Substitutions in a nanobody against a SiaC family protein

The target was a SiaC family regulatory phosphoprotein domain-containing protein.

Target sequence: MLDIPATKTSPRIFFSEESKKLKISGESYPENTFAFFEPVFTWLNTELPNYDQVTIEVNIRYMNSSSTKCLLDIMDMLAEAAEKGSNISAIWYYDPENERSHEIALEFGEDVSIPFIIKPEDQSGQS

Starting nanobody, numbered sequentially along the chain: EVQLVESGGGLVQPGGSLTLSCAASGFPIKYSAMAWYRQAPGKKRELVAGIKSLGTTDYMDSVKGRFTISRDNAKNSVYLQMNSLRAEDTAVYYCARLLLGGRFSRGRADSWGQGTLVTVSS

All structures and binding effects here were computed rather than measured, and they may be mistaken.

The first step evaluated A33N in CDR1 with F104M and S105Y in CDR3. This binder was predicted to bind far more weakly than the starting design. Binder A33 had only grazed target D76, and the two CDR3 residues had made no consistent contact. The variant could not be placed reliably on the target, so the cause remained unclear.

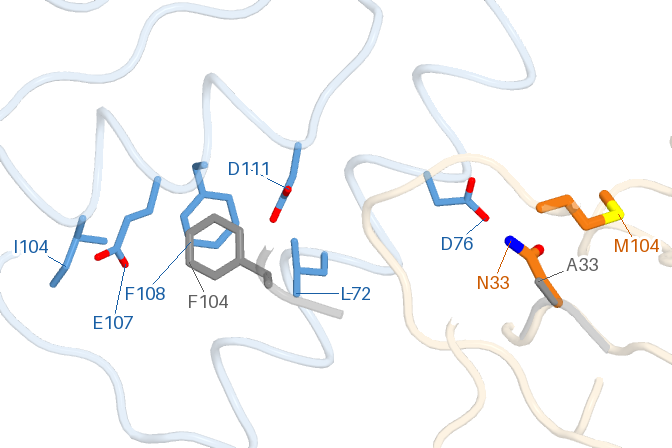
A33N and F104M overlaid on the earlier pose near target L72, D76, F108 and D111, with old side chains in gray, new ones in orange and target residues in blue. Each close-up shows one of several predicted models, with close polar atoms joined by dashes; the text counts only contacts that most of the models share.

Introducing G101N into CDR3 of the starting design decreased its predicted affinity. The glycine had no stable partner on the target, and the variant's binding position was uncertain. No lost contact explained the decline, although replacing a glycine can change the shapes available to a loop.

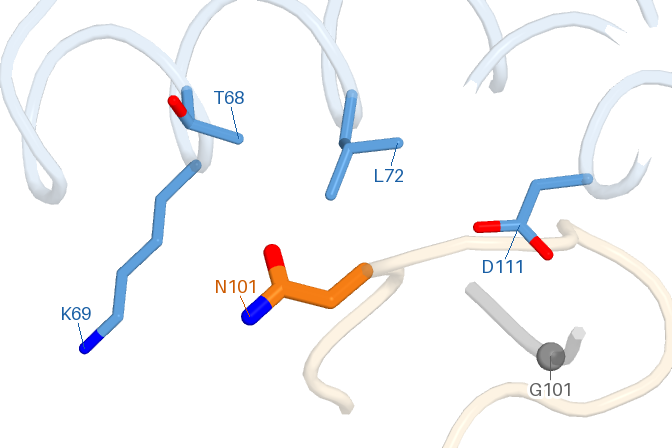
G101N overlaid on the earlier pose near target T68, K69, L72 and D111.

What Y31W, L54D and G101Y together did to predicted binding, relative to the start, was reduce it sharply. In CDR1, Y31 had rested against target F34 and F41, while L54 in CDR2 had lain against target M77, E80 and A81. No dependable complex emerged. Aspartate would replace a hydrophobic side chain with a negative charge beside target E80, a plausible penalty that could not be separated from the other substitutions.

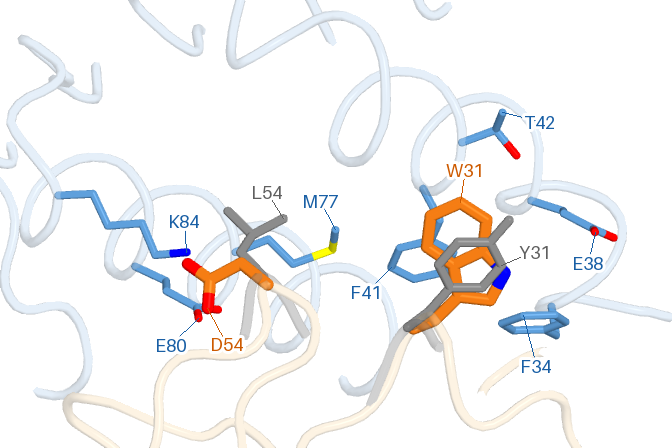
Y31W and L54D overlaid on the earlier pose near target F34, F41, M77 and E80.

The next step evaluated S53V and G55I in CDR2 with L100K in CDR3. This binder was expected to bind much more weakly than the start. Binder S53 and G55 had both made backbone hydrogen bonds to target E80, with S53 also touching target M77, and binder L100 had brushed target L72 and D76. Branched side chains may have distorted the CDR2 turn, but the modelled complex was too uncertain to tell.

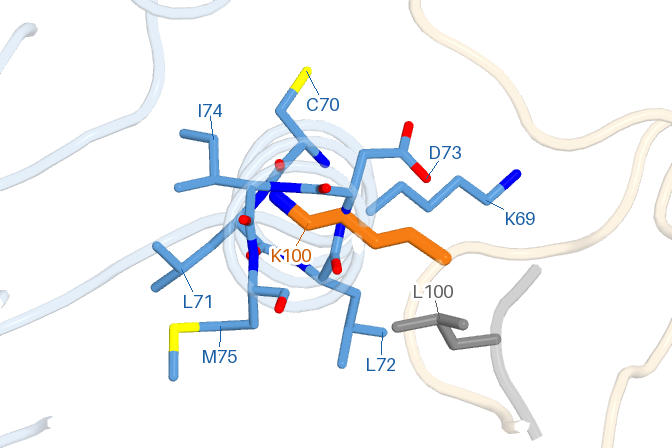
L100K overlaid on the earlier pose near target K69, L72 and D73.

Introducing G55E alone left predicted affinity about unchanged, and the starting design was retained. The glutamate kept this position's backbone hydrogen bond to target E80, an interaction that needs no particular side chain. Elsewhere, binder R108 gained a salt bridge to target D111 and binder L54 lost contact with target M77, changes that may have offset each other.

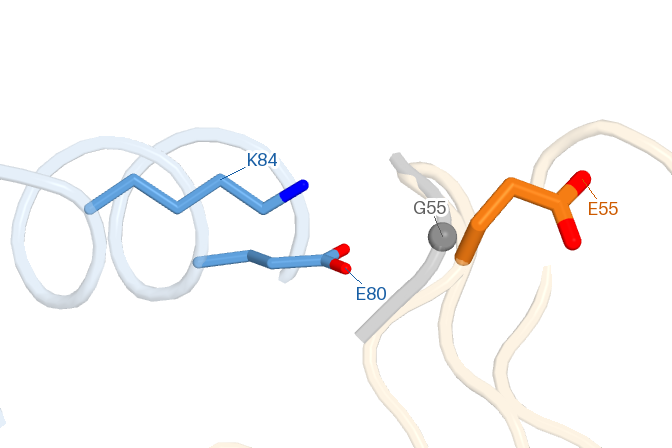
G55E beside target E80 and K84.

The effect of K52G, S53A and G101R on predicted binding was to improve it, and this variant became the best design so far. In CDR2, removing the K52 side chain gave up packing against target E80 and a salt bridge to target E83. Binder A53 preserved the serine's contact with target M77 and its backbone hydrogen bond to target E80. In CDR3, R101 took over the bridge to target E83 and added a backbone hydrogen bond to target D76, while binder R108 paired with target D111. Arginine seemed well suited to this acidic helix, but the step did not isolate its contribution.

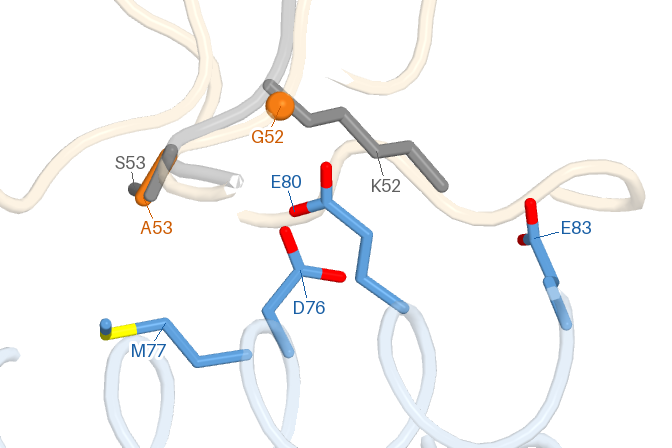
K52G and S53A beside target D76, M77, E80 and E83.

The reversal G52K was then evaluated in that design. This binder was predicted to bind about as strongly as the best design so far, so G52 stayed. The restored lysine again lay against target E80 and paired with target E83, while binder R101 lost its bridge to that residue. Binder L100 traded packing on target D76 and D111 for a backbone hydrogen bond to D76. The two basic residues appeared to be alternative partners for the same glutamate, and the preceding gain probably came from S53A, G101R or both.

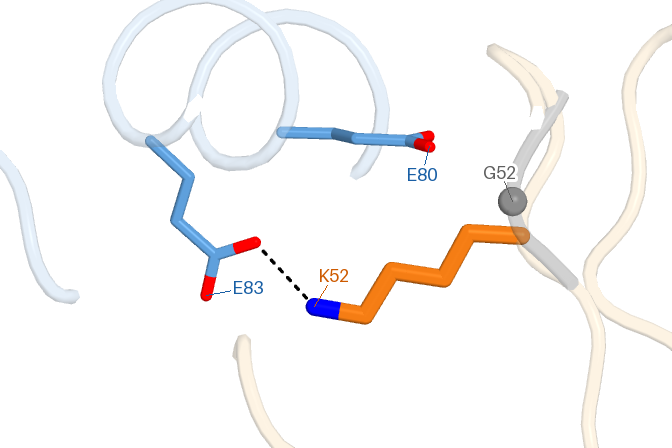
G52K beside target E80 and E83.

Introducing L54W into CDR2 greatly increased predicted affinity, and the substitution was carried forward. Leucine had contacted target N45, M77, E80 and A81. Tryptophan gave up target A81 and a backbone hydrogen bond to target K84, but kept the rest, reached target L44 and L48, and formed a hydrogen bond with target N45. Binder G102 also gained a backbone hydrogen bond to target D76. The indole ring probably suited this site because it offers both a broad hydrophobic face to span neighboring helices and an NH group for a polar partner.

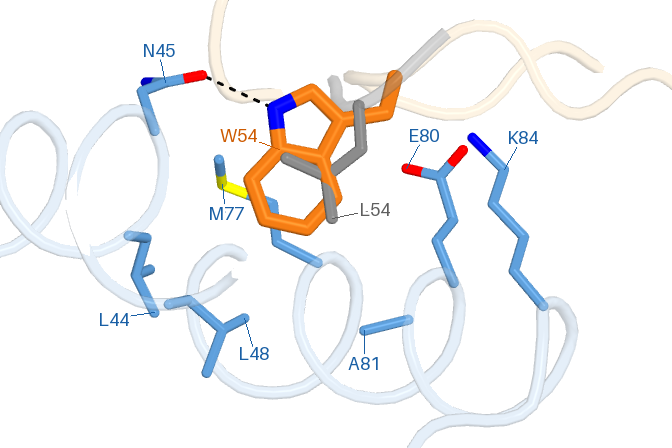
L54W among target L44, N45, L48, M77, E80, A81 and K84.

What W54M did to predicted binding, relative to the tryptophan design, was reduce it greatly. Methionine still touched target M77 and E80, and picked up contact with target P49 and a backbone hydrogen bond to target K84. However, it lost target L44, N45 and L48. Together with the leucine result, this suggested that hydrophobicity alone could not replace the ring's reach and hydrogen bonding.

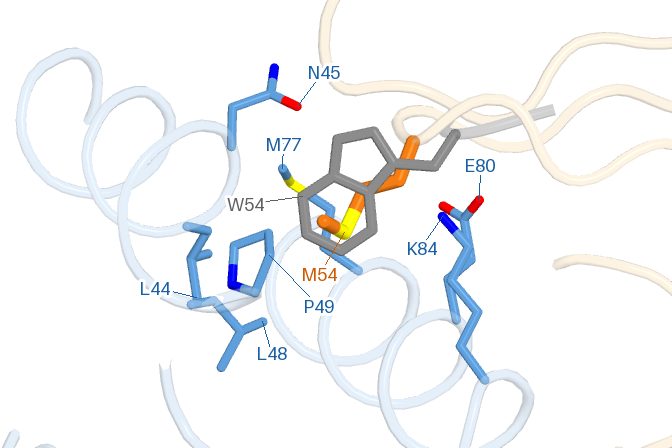
W54M among target L44, N45, L48, P49, M77 and E80.

Another step evaluated G52L in CDR2. This binder was predicted to bind far more weakly than the best design so far. Glycine had only skimmed target E80, and the leucine variant had no trustworthy placement. Since lysine had been tolerated here before W54 arrived, size alone was an unlikely explanation. A branched, nonpolar side chain may fit poorly beside target E80 and E83, where a flexible, positive one can find a partner.

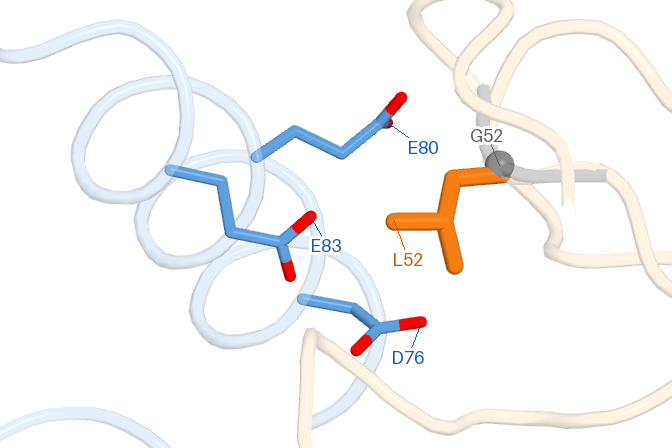
G52L overlaid on the earlier pose near target D76, E80 and E83.

Introducing A33R into CDR1 decreased the computed affinity. Where alanine had hardly reached target D76, arginine packed against it and formed a salt bridge. Binder R97 also paired with target D73, and binder L99 and D110 gained contact with target K69. However, binder K30 lost its bridge to target E38, and binder W54 lost its packing against target L44 and N45. Accommodating the long side chain apparently disturbed interactions worth more than the new charge pairs.

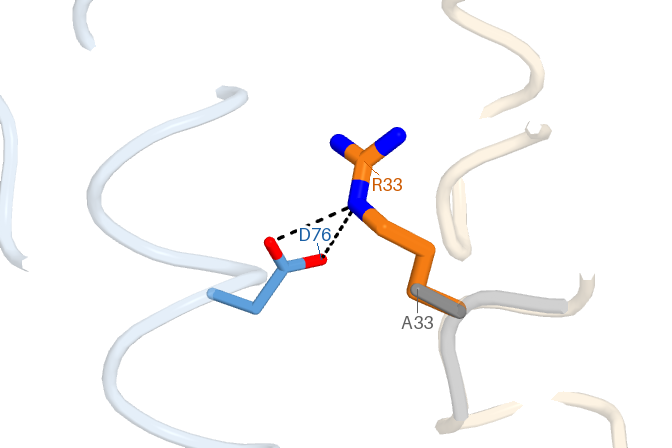
A33R beside target D76.

The effect of R103L on predicted binding was to weaken it severely. This CDR3 arginine had donated a hydrogen bond to the backbone of target E110 and leaned on target S113, where a helix gives way to a loop. A leucine side chain cannot make that bond, which may explain the loss, though the variant gave no reliable complex to inspect.

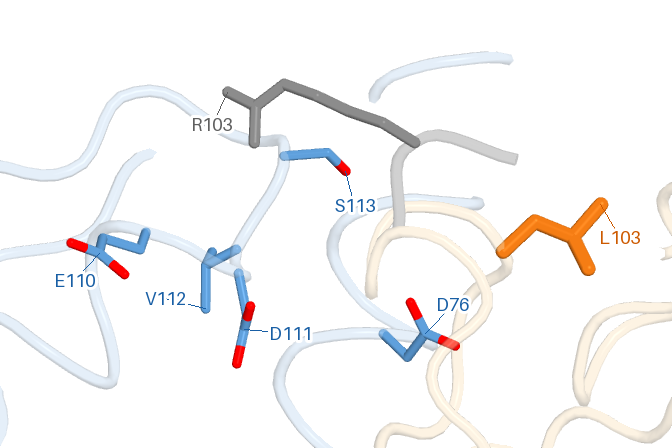
R103L overlaid on the earlier pose near target E110, D111, V112 and S113.

Y31F, A53V and R106L, one in each CDR, were evaluated together. This binder was expected to bind much more weakly than the best design so far. Binder F31 retained contact with target F34, F41 and M77 and added target T42, but lacked the hydroxyl with which tyrosine had bonded to target E38. Binder V53 kept alanine's contacts, and L106 lost the arginine's marginal touch on target E110. Binder K30 and S32 lost their polar links to target E38 and D73, respectively. Binder W54 left target L44, gaining target P49, K84 and a hydrogen bond to the N45 backbone. The weakened CDR1 network and the shifted tryptophan were both plausible causes, and no single substitution could be blamed.

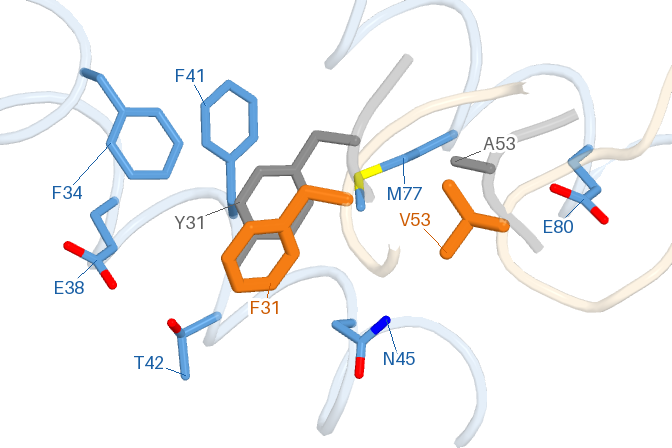
Y31F and A53V among target F34, E38, F41, T42, M77 and E80.

Introducing A53T, T56I and L99F into the binder greatly decreased its predicted affinity. In CDR2, A53 had sat against target M77, and T56 had bonded to target E80 through both backbone and side chain. In CDR3, L99 had touched target L72 and made a backbone hydrogen bond to target K69. Isoleucine lacks threonine's hydroxyl and the other substitutions added bulk, but without a credible pose these remained only possible explanations.

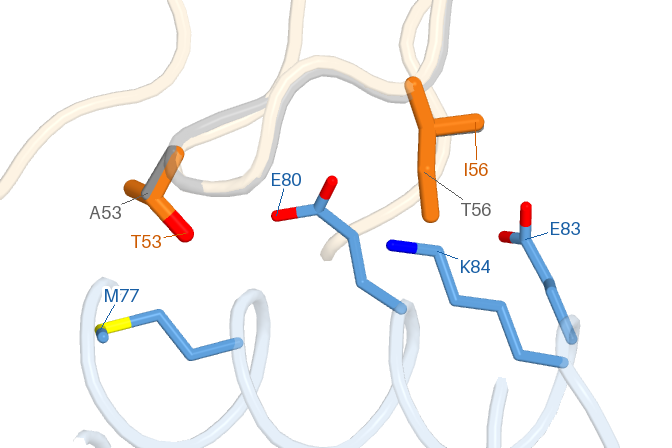
A53T and T56I overlaid on the earlier pose near target M77, E80, E83 and K84.

What P28L, L100F and R101S did to modelled binding was reduce it steeply. In CDR1, P28 had rested on target F34. In CDR3, L100 had nestled among target L72, D76, D111 and V112, and R101 had paired with target E83. Serine could not supply that salt bridge, and the other replacements may have fitted poorly, but the variant's placement was too doubtful to distinguish these effects.

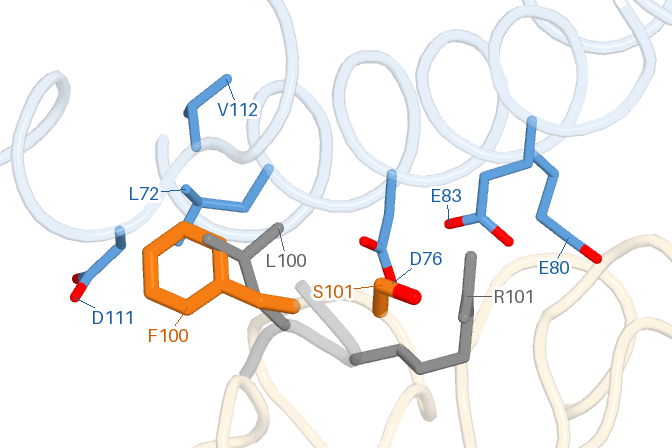
L100F and R101S overlaid on the earlier pose near target L72, D76, E83, D111 and V112.

The best design overall carried K52G, S53A, L54W and G101R. It was predicted to bind far more strongly than the start, with a confidently modelled interface.

Final sequence: EVQLVESGGGLVQPGGSLTLSCAASGFPIKYSAMAWYRQAPGKKRELVAGIGAWGTTDYMDSVKGRFTISRDNAKNSVYLQMNSLRAEDTAVYYCARLLLRGRFSRGRADSWGQGTLVTVSS

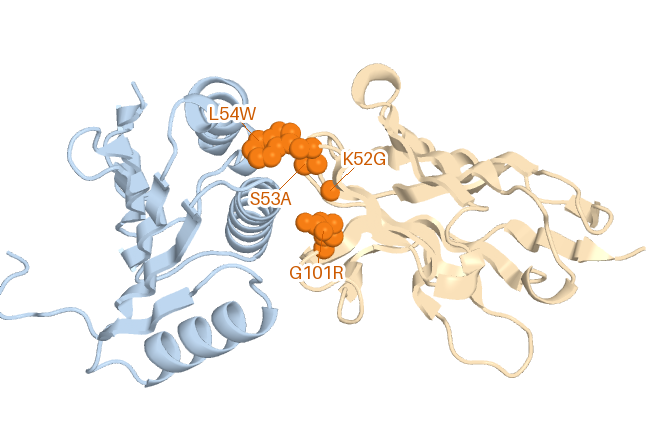
The whole final complex, with the target in pale blue, the binder in pale orange and side chains that differ from the start as orange spheres.

The predictions most clearly favored tryptophan at binder position 54, spanning target L44, L48 and M77 and hydrogen bonding to target N45. Around it, they favored a CDR2 turn that held target E80 through its backbone and the T56 hydroxyl, with a small residue at 53 and glycine or lysine at 52.

Elsewhere, support came largely from contacts and combined substitutions. In CDR1, the favored design placed P28 and Y31 against target F34, with binder K30 and Y31 engaging target E38 and binder S32 engaging target D73. In CDR3, it set leucines at 99 and 100 against target L72, and arginines at 101, 103 and 108 toward target E83, the E110 backbone and D111, respectively.

The predictions disfavored leucine at binder positions 52 and 103, methionine in place of W54, asparagine at 101 and arginine at 33. Every combination with a branched residue at 53 also fared poorly, though none isolated it. Even on this acidic surface, added salt bridges were not favored when they came at the expense of the tryptophan's packing and an existing charge pair.